# A minibinder against a SnoaL-like domain-containing protein, design by design

The target is a SnoaL-like domain-containing protein from Flavobacteriales.

Target sequence: MNLPVIILELLKAQADFDSKAYSECFSDTALVYDENEIHKGPDEIMKWNEKTNKMYQTQLEVLEFATSNTTNILTTKGTGTFEGSPIVLKYHFELKDGKINSLKITA

Starting minibinder: SRSEEDEAEIRELERQLARVEAKLEVVEKAAAMKDAGEDEDSIEAFLSENGAAGYMRSMLRKQRRNLNLMIDELRARQ

Co-folded model of the target and the binder:
């Protein structure tokens, strides 16, 4: 599996439900897009991840990783305490200087 | 054709979908209250009174989409 190191670190942080470590994977100006909502910068991303971890306890299984042009797409199976679990989620990453600069989550 | 197990699964998924849609309706109303400038305490009370405290609009929308896809897939087994 040829995952960039920062994506491996993000997956580890998510597996540990470590929202501080999760947020540290992002650049200071990073944006997370999730169903028409946007989280701007590590502090908002940390708080968003902490809330989702508390509510849903999502564990991710990697299904596929693909690079197309400048886009890195991680396809996952998310299992958690939410209705309709499991769910396939696609993580669309833009990486810059070893950090995540943009993340868009689609279902 | 669909089996009895598939039909039972569809019914369970439909129950899950109904619960998600009910929560989503409440959360969408709370978003409209925020857009209308209502104070955070009133919005939180509304969410709590309607059993939706802690539920995230973005997650509920993904759940709804996924549940519909799962149901559609099972129904296509004819």
């Amino acid at each position: 599996m040829n995952l960039p190191v920062i994506i491996l670190e993000l997956l580890k942080a998510q597996a540990d439900f470590d929202s501080k470590a999760y947020s540290e994977c992002f650049s200071d100006t990073a944006l997370v897009y999730d169903e028409n909502e946007i989280h701007k910068g590590p502090d908002e991303i940390m708080k968003w991840n902490e809330k989702t971890n508390k509510m849903y306890q999502t564990q991710l299984e990697v299904l596929e990783f693909a690079t197309s042009n400048t886009t890195n797409i991680l396809t996952t199976k998310g299992t958690g305490t939410f209705e309709g679990s499991p769910i396939v989620l696609k993580y669309h990453f833009e990486l810059k200087d070893g950090k995540i600069n943009s993340l868009k989550i689609t279902a | 054709s669909r089996s009895e197990e598939d039909e039972a699964e569809i019914r369970e998924l439909e129950r899950q979908l109904a619960r998600v849609e009910a929560k989503l309706e409440v959360v969408e109303k709370a978003a409209a209250m925020k857009d209308a400038g209502e104070d955070e305490d009133s919005i939180e009370a509304f969410l709590s009174e309607n059993g939706a405290a802690g539920y995230m609009r973005s997650m509920l929308r993904k759940q709804r989409r996924n549940l519909n896809l799962m149901i559609d897939e099972l129904r296509a087994r004819q």

Every structure and every binding effect described here is computed, not measured, and experiments could tell a different story.

## Helix 1 and the loop before helix 3

The first design makes two swaps in the binder, R19E in helix 1 and Y55W in the loop. Predicted affinity falls sharply, so the parent sequence stays as it was, as it does whenever a design falls short. In the parent, Arg19 forms a salt bridge with the target's Glu83, while Tyr55 rests against the target's Met55. With both swaps in place, the prediction no longer settles on a reliable placement. Glu19 would set a negative charge near Glu83, which probably hurts, but the pair leaves the share of each swap unknown.

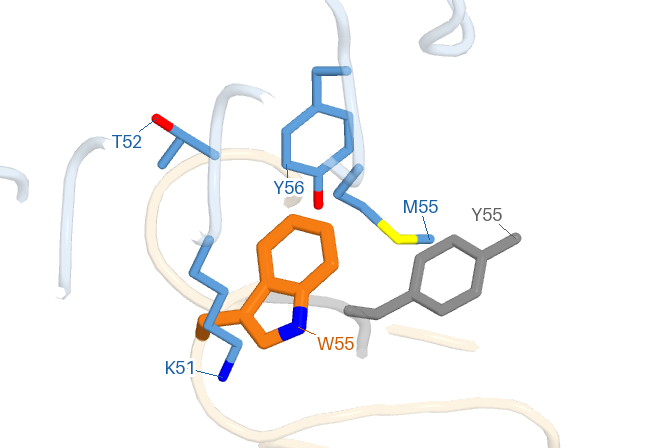
Close-up of Y55W laid onto the earlier design's pose, with the old side chain in gray, the new one in orange and target residues Lys51, Thr52, Met55 and Tyr56 in blue. Throughout, dashed lines are the polar contacts of just the one model drawn; only those that persist from model to model count as bonds in the text.

## Helix 3 over Asp34, Glu35 and Ala107

Next come K62Y and R65P, both in helix 3. This design is predicted to bind worse than the parent sequence. Lys62 starts with a salt bridge to the target's Asp34 and contacts with Glu35, Leu89 and Ala107. Tyr62 keeps those neighbors, adds Ile105, and hydrogen-bonds to Asp34 and to the backbone of Ile105. Arg65, by contrast, has a salt bridge with Glu35 and touches Ala107, and Pro65 holds no steady contact at all. Losing two positive charges beside acidic residues may outweigh the new contacts, though the swaps were not separated.

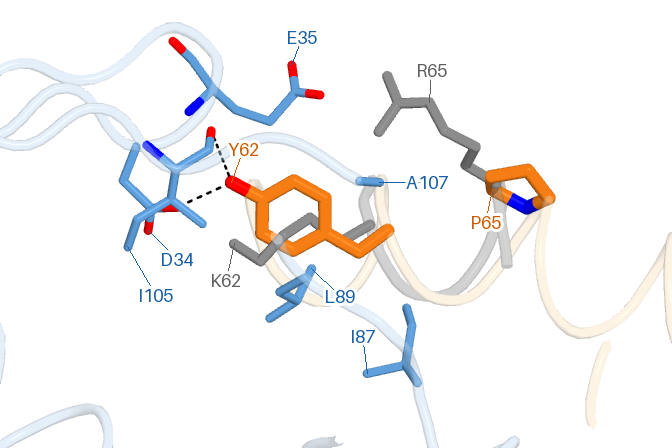
Close-up of K62Y and R65P, with target residues Asp34, Glu35, Ile87, Leu89, Ile105 and Ala107.

R65K then changes that same arginine alone. It is expected to be a much weaker binder. Arg65 pairs with Glu35 and lies against Ala107; with Lys65, no dependable arrangement of the complex emerges. Lysine keeps the positive charge, so charge by itself cannot account for the drop. Arginine's larger, flatter charged group may matter here, but the contacts do not settle it.

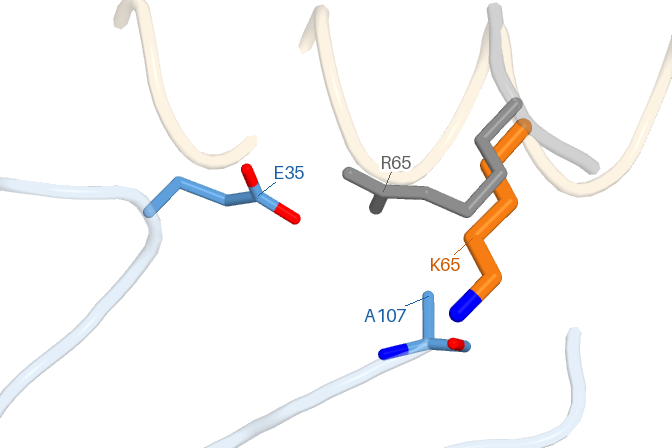
Close-up of R65K laid onto the earlier design's pose, with target residues Glu35 and Ala107.

## Around Glu83 and the loop to Pro86

Q16D in helix 1 is paired with R65S in helix 3. The combination is predicted to diminish binding severely. Gln16 lies against the target's Glu83, and its side chain hydrogen-bonds to the backbone of Gly84; Arg65 still supplies the salt bridge to Glu35. Neither set of contacts can be traced in the new design, whose placement is uncertain. Asp16 would bring a negative charge toward Glu83, and Ser65 would give up a positive one near Glu35, so both are plausible culprits.

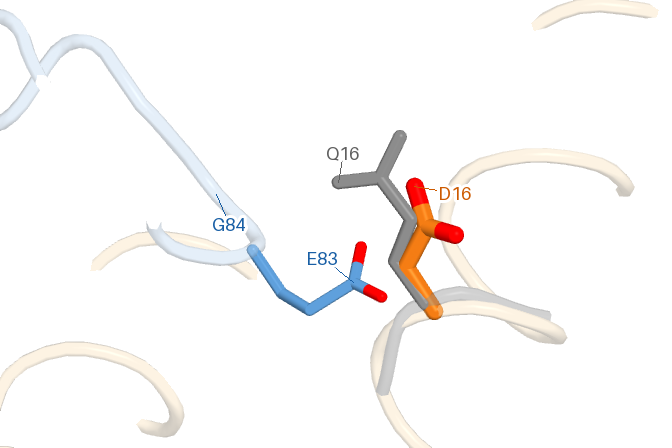
Close-up of Q16D laid onto the earlier design's pose, with target residues Glu83 and Gly84.

Q16R tests the opposite charge at this position, on its own. Predicted affinity decreases. Arg16 still rests on Glu83, but the hydrogen bond to the backbone of Gly84 is gone, and so is one from the binder's Gln63 to the backbone of Glu83. No salt bridge to Glu83 appears in exchange. The lost polar contacts probably cost more than the added charge returns.

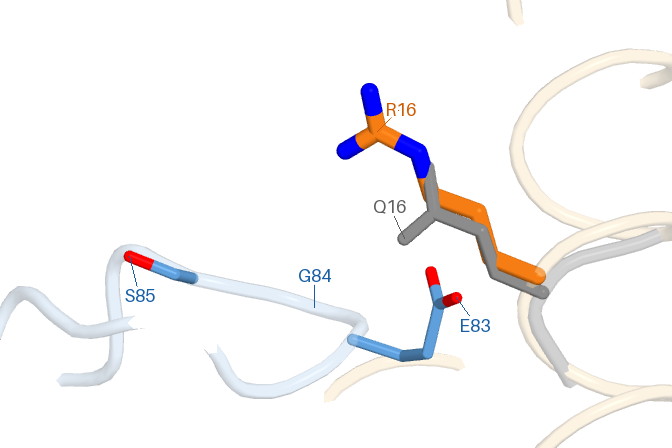
Close-up of Q16R, with target residues Glu83, Gly84 and Ser85.

M70K sits further along helix 3, near the same target loop. It is predicted to boost binding, and Lys70 joins the parent sequence. Met70 makes only marginal contact with Gly84. The lysine side chain instead hydrogen-bonds to the backbone of both Gly84 and Pro86. A polar, charged side chain likely suits this exposed stretch of backbone better than a greasy one that finds little to touch.

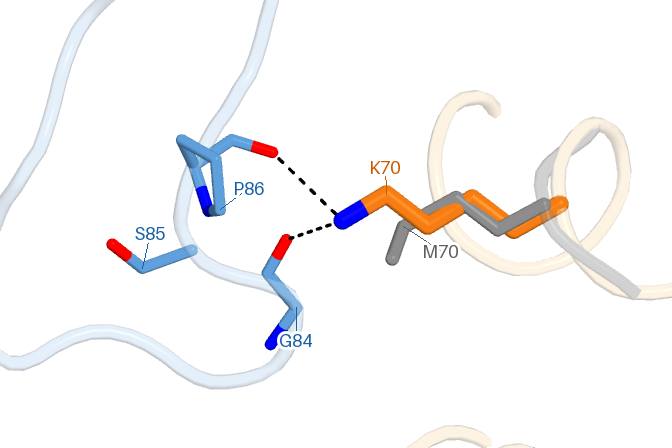
Close-up of M70K, with target residues Gly84, Ser85 and Pro86.

N66D lies one helical turn before Lys70. The design is expected to be a far weaker binder. Asn66 hydrogen-bonds through its side chain to the backbone of Gly84 and Pro86 and also rests on Ile87. Aspartate is nearly the same size, yet the complex loses its reliable placement. What changes is mainly charge: a neutral amide becomes a negative group, which probably cannot replace asparagine's bonds to this loop.

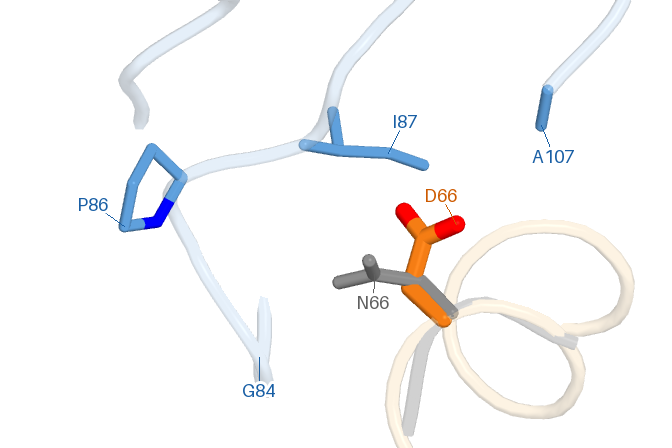
Close-up of N66D laid onto the earlier design's pose, with target residues Gly84, Pro86, Ile87 and Ala107.

Q16N and M59F are tried together, one in helix 1 and one in helix 3. Binding is predicted to be much worse. Gln16 has its contacts with Glu83 and Gly84, while Met59 lies against the target's Tyr56 and Phe82. The new design has no trustworthy placement, so its contacts cannot be compared. Asparagine is shorter than glutamine and may fall short of Gly84; phenylalanine is bulkier and more rigid than methionine and may fit poorly. The pair cannot say which matters more.

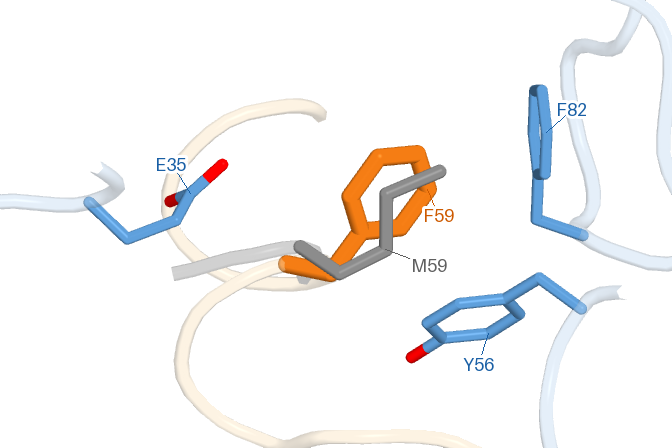
Close-up of M59F, with target residues Glu35, Tyr56 and Phe82.

R19F and K62G strip a positive charge from each of two helices. Predicted affinity drops steeply. Arg19 pairs with Glu83, and Lys62 pairs with Asp34 while also covering Glu35, Leu89 and Ala107. Phenylalanine has no charge and glycine has no side chain, so both salt bridges must go, a likely reason that the predicted complex loses its definition. How the loss divides between them is unknown.

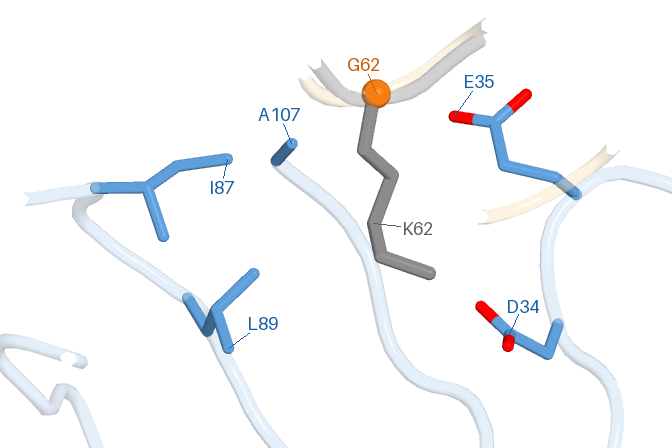
Close-up of K62G laid onto the earlier design's pose, with target residues Asp34, Glu35, Ile87, Leu89 and Ala107.

N66D returns, now beside K70F. The result is again predicted to be a far weaker binder than the parent sequence. Asn66 and Lys70 both hydrogen-bond to the backbone of Gly84 and Pro86, and this design puts both at risk. No settled placement remains. N66D alone has already shown a large predicted loss, so this pair says little about phenylalanine at position 70, except that it does not rescue Asp66.

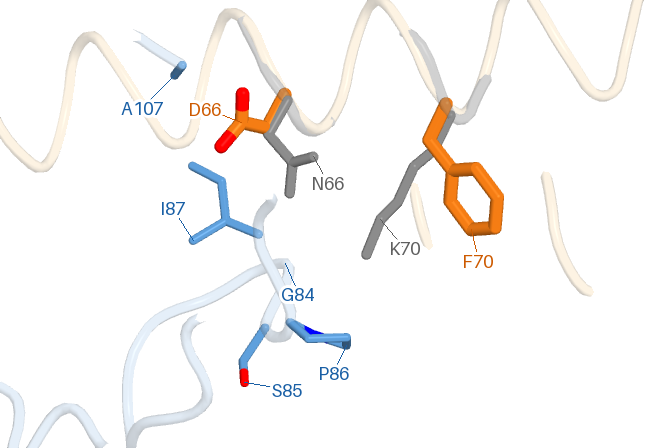
Close-up of N66D and K70F laid onto the earlier design's pose, with target residues Gly84, Ser85, Pro86, Ile87 and Ala107.

## The loop at Tyr56 and the middle of helix 3

M56P in the loop is combined with Q63M in helix 3. Predicted affinity falls. Met56 touches the target's Lys51, Thr52 and Tyr56, and its backbone hydrogen-bonds to Tyr56. Pro56 keeps the three neighbors but not that bond, perhaps because proline's backbone is less able to form one. Met63 gives up Gln63's hydrogen bond to the backbone of Glu83, keeps Phe82 and gains Tyr56, while the binder's Leu67 now also reaches Glu83. The pair leaves open which swap does the harm.

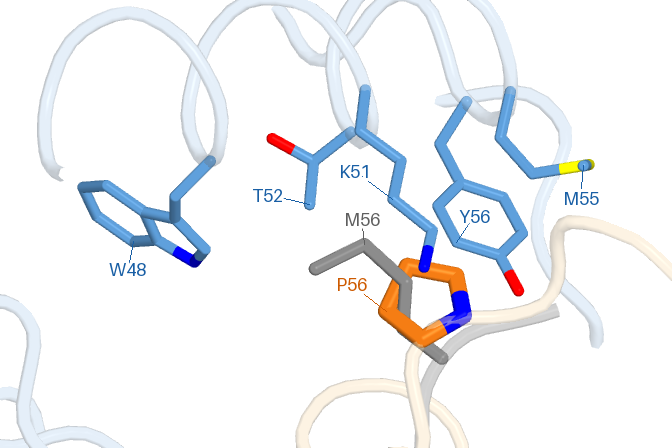
Close-up of M56P, with target residues Trp48, Lys51, Thr52, Met55 and Tyr56.

Q63M appears again, this time with R61V. The design is predicted to bind better, and both swaps enter the parent sequence. Met63 again trades the hydrogen bond to Glu83's backbone for contact with Tyr56 alongside Phe82. Val61 still rests on Glu35, as Arg61 did. Elsewhere, the binder's Arg57 gains a hydrogen bond to the backbone of Glu35, and Leu67 adds contact with Glu83. Greasy methionine probably suits the aromatic pair, but the gain belongs to the two swaps jointly.

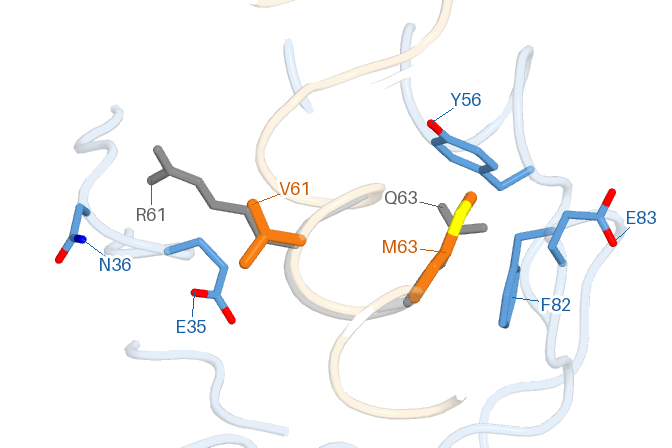
Close-up of Q63M and R61V, with target residues Glu35, Asn36, Tyr56, Phe82 and Glu83.

M56P is now tested by itself, with Met63 already in the parent sequence. It is expected to be a weaker binder. Pro56 stays against Lys51, Thr52 and Tyr56, and Met63 picks up contact with Glu83, yet the backbone hydrogen bond to Tyr56 disappears once more. With the other contacts kept, that missing bond is the likeliest reason for the loss.

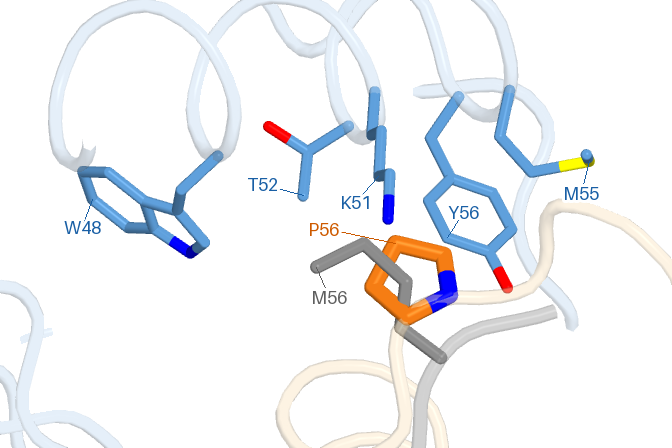
Close-up of M56P, with target residues Trp48, Lys51, Thr52, Met55 and Tyr56.

Y55E and M56I change two neighboring loop residues. Predicted affinity rises, and the parent sequence takes on both. Glu55 keeps Tyr55's contact with Met55 and adds a hydrogen bond to Tyr56. Ile56 holds everything Met56 had, including the backbone hydrogen bond to Tyr56. The extra polar contact at position 55 may help, but isoleucine's share is not isolated.

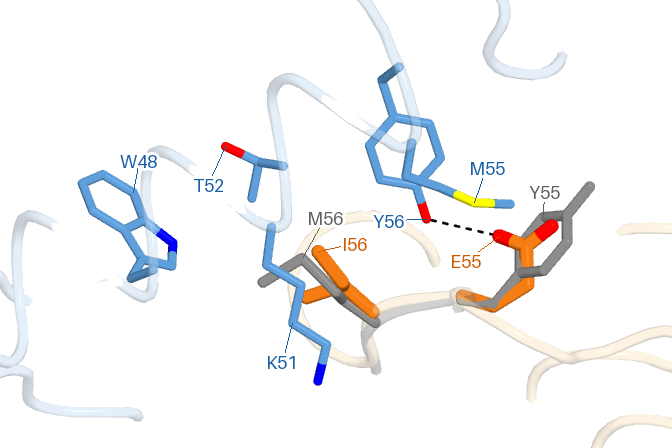
Close-up of M56I and Y55E, with target residues Trp48, Lys51, Thr52, Met55 and Tyr56.

## Where the loop meets helix 3

A53I in the loop accompanies S58N near the start of helix 3. Together they are predicted to diminish binding greatly. Residue 53 grazes Met55 before and after. Asn58 actually gains ground, touching Glu37 as well as Asp34 and Glu35 and hydrogen-bonding to Glu37 and the backbone of Asp34. But Arg57 loses its salt bridge with Glu37 and its hydrogen bond to Glu35's backbone, and Val61 leaves Glu35. The larger Asn58 may displace Arg57, though A53I could contribute.

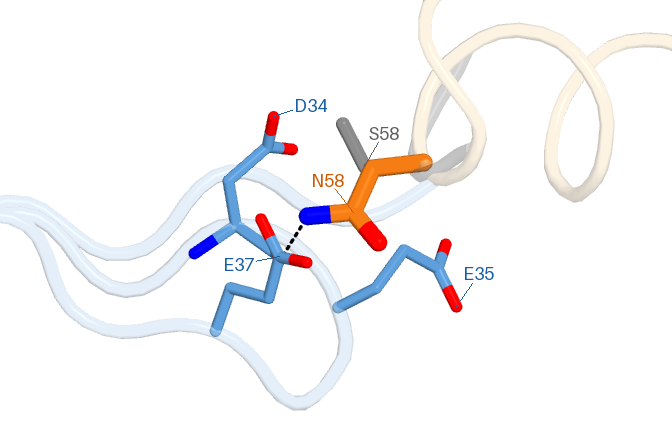
Close-up of S58N, with target residues Asp34, Glu35 and Glu37.

R19Y and L67V touch helix 1 and helix 3. This design is predicted to bind far worse. Arg19 holds the salt bridge with Glu83, and Leu67 lies against Glu83 and Gly84. Neither replacement comes with a dependable placement. Tyrosine cannot supply arginine's positive charge, and valine is smaller than leucine; either loss might matter, and the design does not separate them.

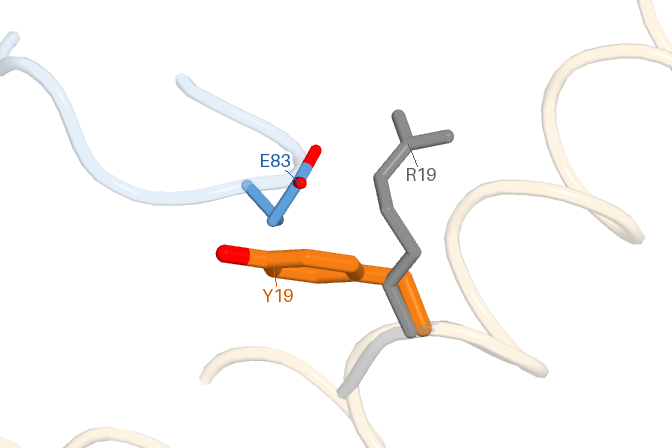
Close-up of R19Y laid onto the earlier design's pose, with target residue Glu83.

I56L and K62E pair a subtle change with a reversal of charge. Predicted affinity plunges. Leu56 keeps the backbone hydrogen bond to Tyr56 but loses the side-chain contacts with Lys51, Thr52 and Tyr56. Glu62 gives up Asp34, Glu35 and Leu89, keeping Ala107 and meeting Ile87. Arg57's bonds to Glu35 and Glu37 also vanish, as does Ser58's contact with Asp34. Repulsion between Glu62 and the acidic target residues is a likely contributor, with leucine's part unresolved.

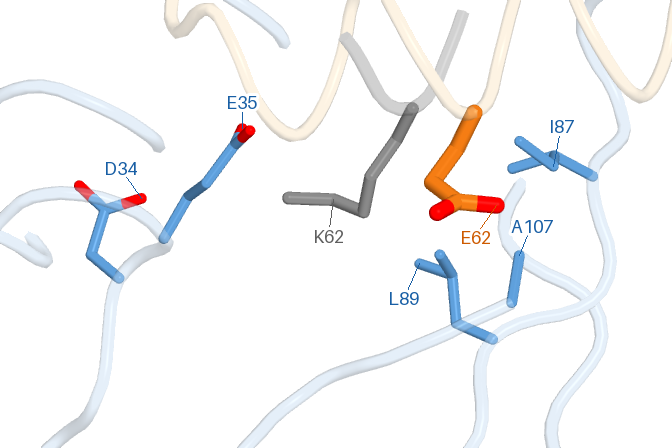
Close-up of K62E, with target residues Asp34, Glu35, Ile87, Leu89 and Ala107.

S58D is a single swap. It is expected to be a much weaker binder. Ser58 hydrogen-bonds to Asp34 and sits against Asp34 and Glu35. Asp58 leaves the complex without a reliable placement, plausibly because it adds a negative charge where the target already has two.

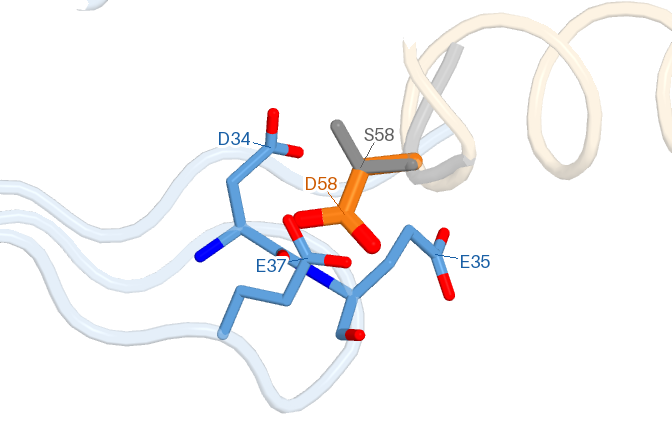
Close-up of S58D laid onto the earlier design's pose, with target residues Asp34, Glu35 and Glu37.

R57Q, also alone, alters the residue next door. Predicted affinity falls steeply. Arg57 forms a salt bridge with Glu37 and hydrogen-bonds to the backbone of Glu35. Glutamine is polar but neutral, so it cannot form that salt bridge, which probably helps explain why the placement becomes unreliable.

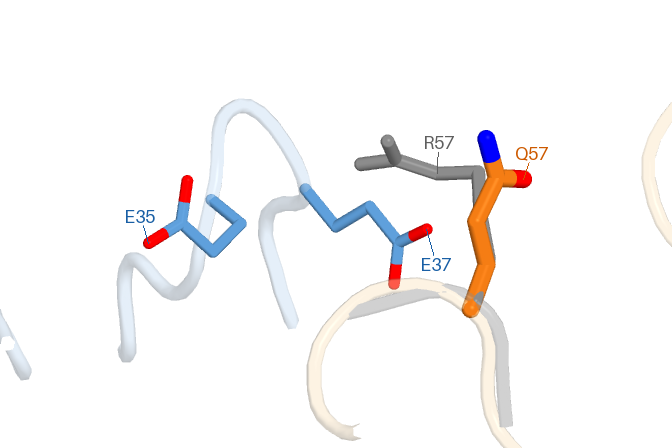
Close-up of R57Q laid onto the earlier design's pose, with target residues Glu35 and Glu37.

## The whole interface

The best design overall is the parent sequence that carries M70K, R61V, Q63M, Y55E and M56I. It is predicted to bind far better than the starting minibinder.

Final sequence: SRSEEDEAEIRELERQLARVEAKLEVVEKAAAMKDAGEDEDSIEAFLSENGAAGEIRSMLVKMRRNLNLKIDELRARQ

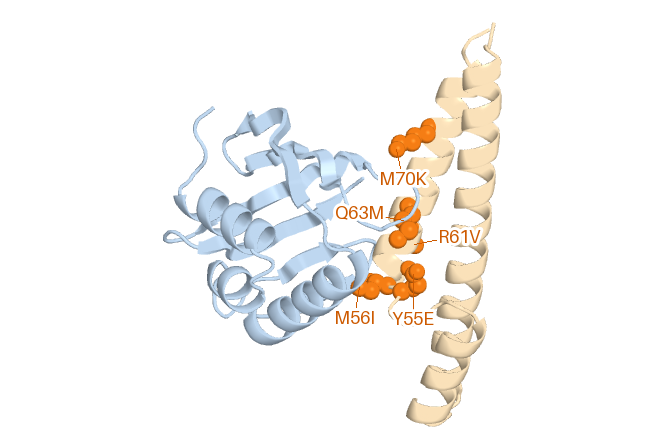
The whole final complex, with the target in pale blue, the binder in pale orange and the side chains that differ from the start as orange spheres.

## What this target wants from a binder

The predictions favor a binder whose helix 3 matches the target's acidic patch of Asp34, Glu35 and Glu37. Arginine at 57 and 65 has the clearest support, since R57Q and R65K each fail alone; at 65, even lysine does not suffice. Lysine at 62 also looks valuable, though every swap there came with another. Not every position facing the patch needs a charge: valine at 61 belongs to a favorable pair. Between these residues, position 58 favors small, neutral serine and disfavors aspartate.

The loop from Glu83 to Pro86 favors side chains that can hydrogen-bond to its backbone: glutamine at 16, asparagine at 66 and lysine at 70. Aspartate at 66 and arginine at 16 are best avoided. Arginine at 19 pairs well with Glu83, but its replacements were never tested alone.

Around Tyr56 and Phe82, methionine at 59 and 63 offers flexible, greasy contact, with the evidence for both coming from paired swaps. Position 56 wants a greasy side chain and a backbone free to hydrogen-bond with Tyr56, which argues against proline. Isoleucine there, with glutamate at 55, forms a favorable pair whose separate contributions remain unknown.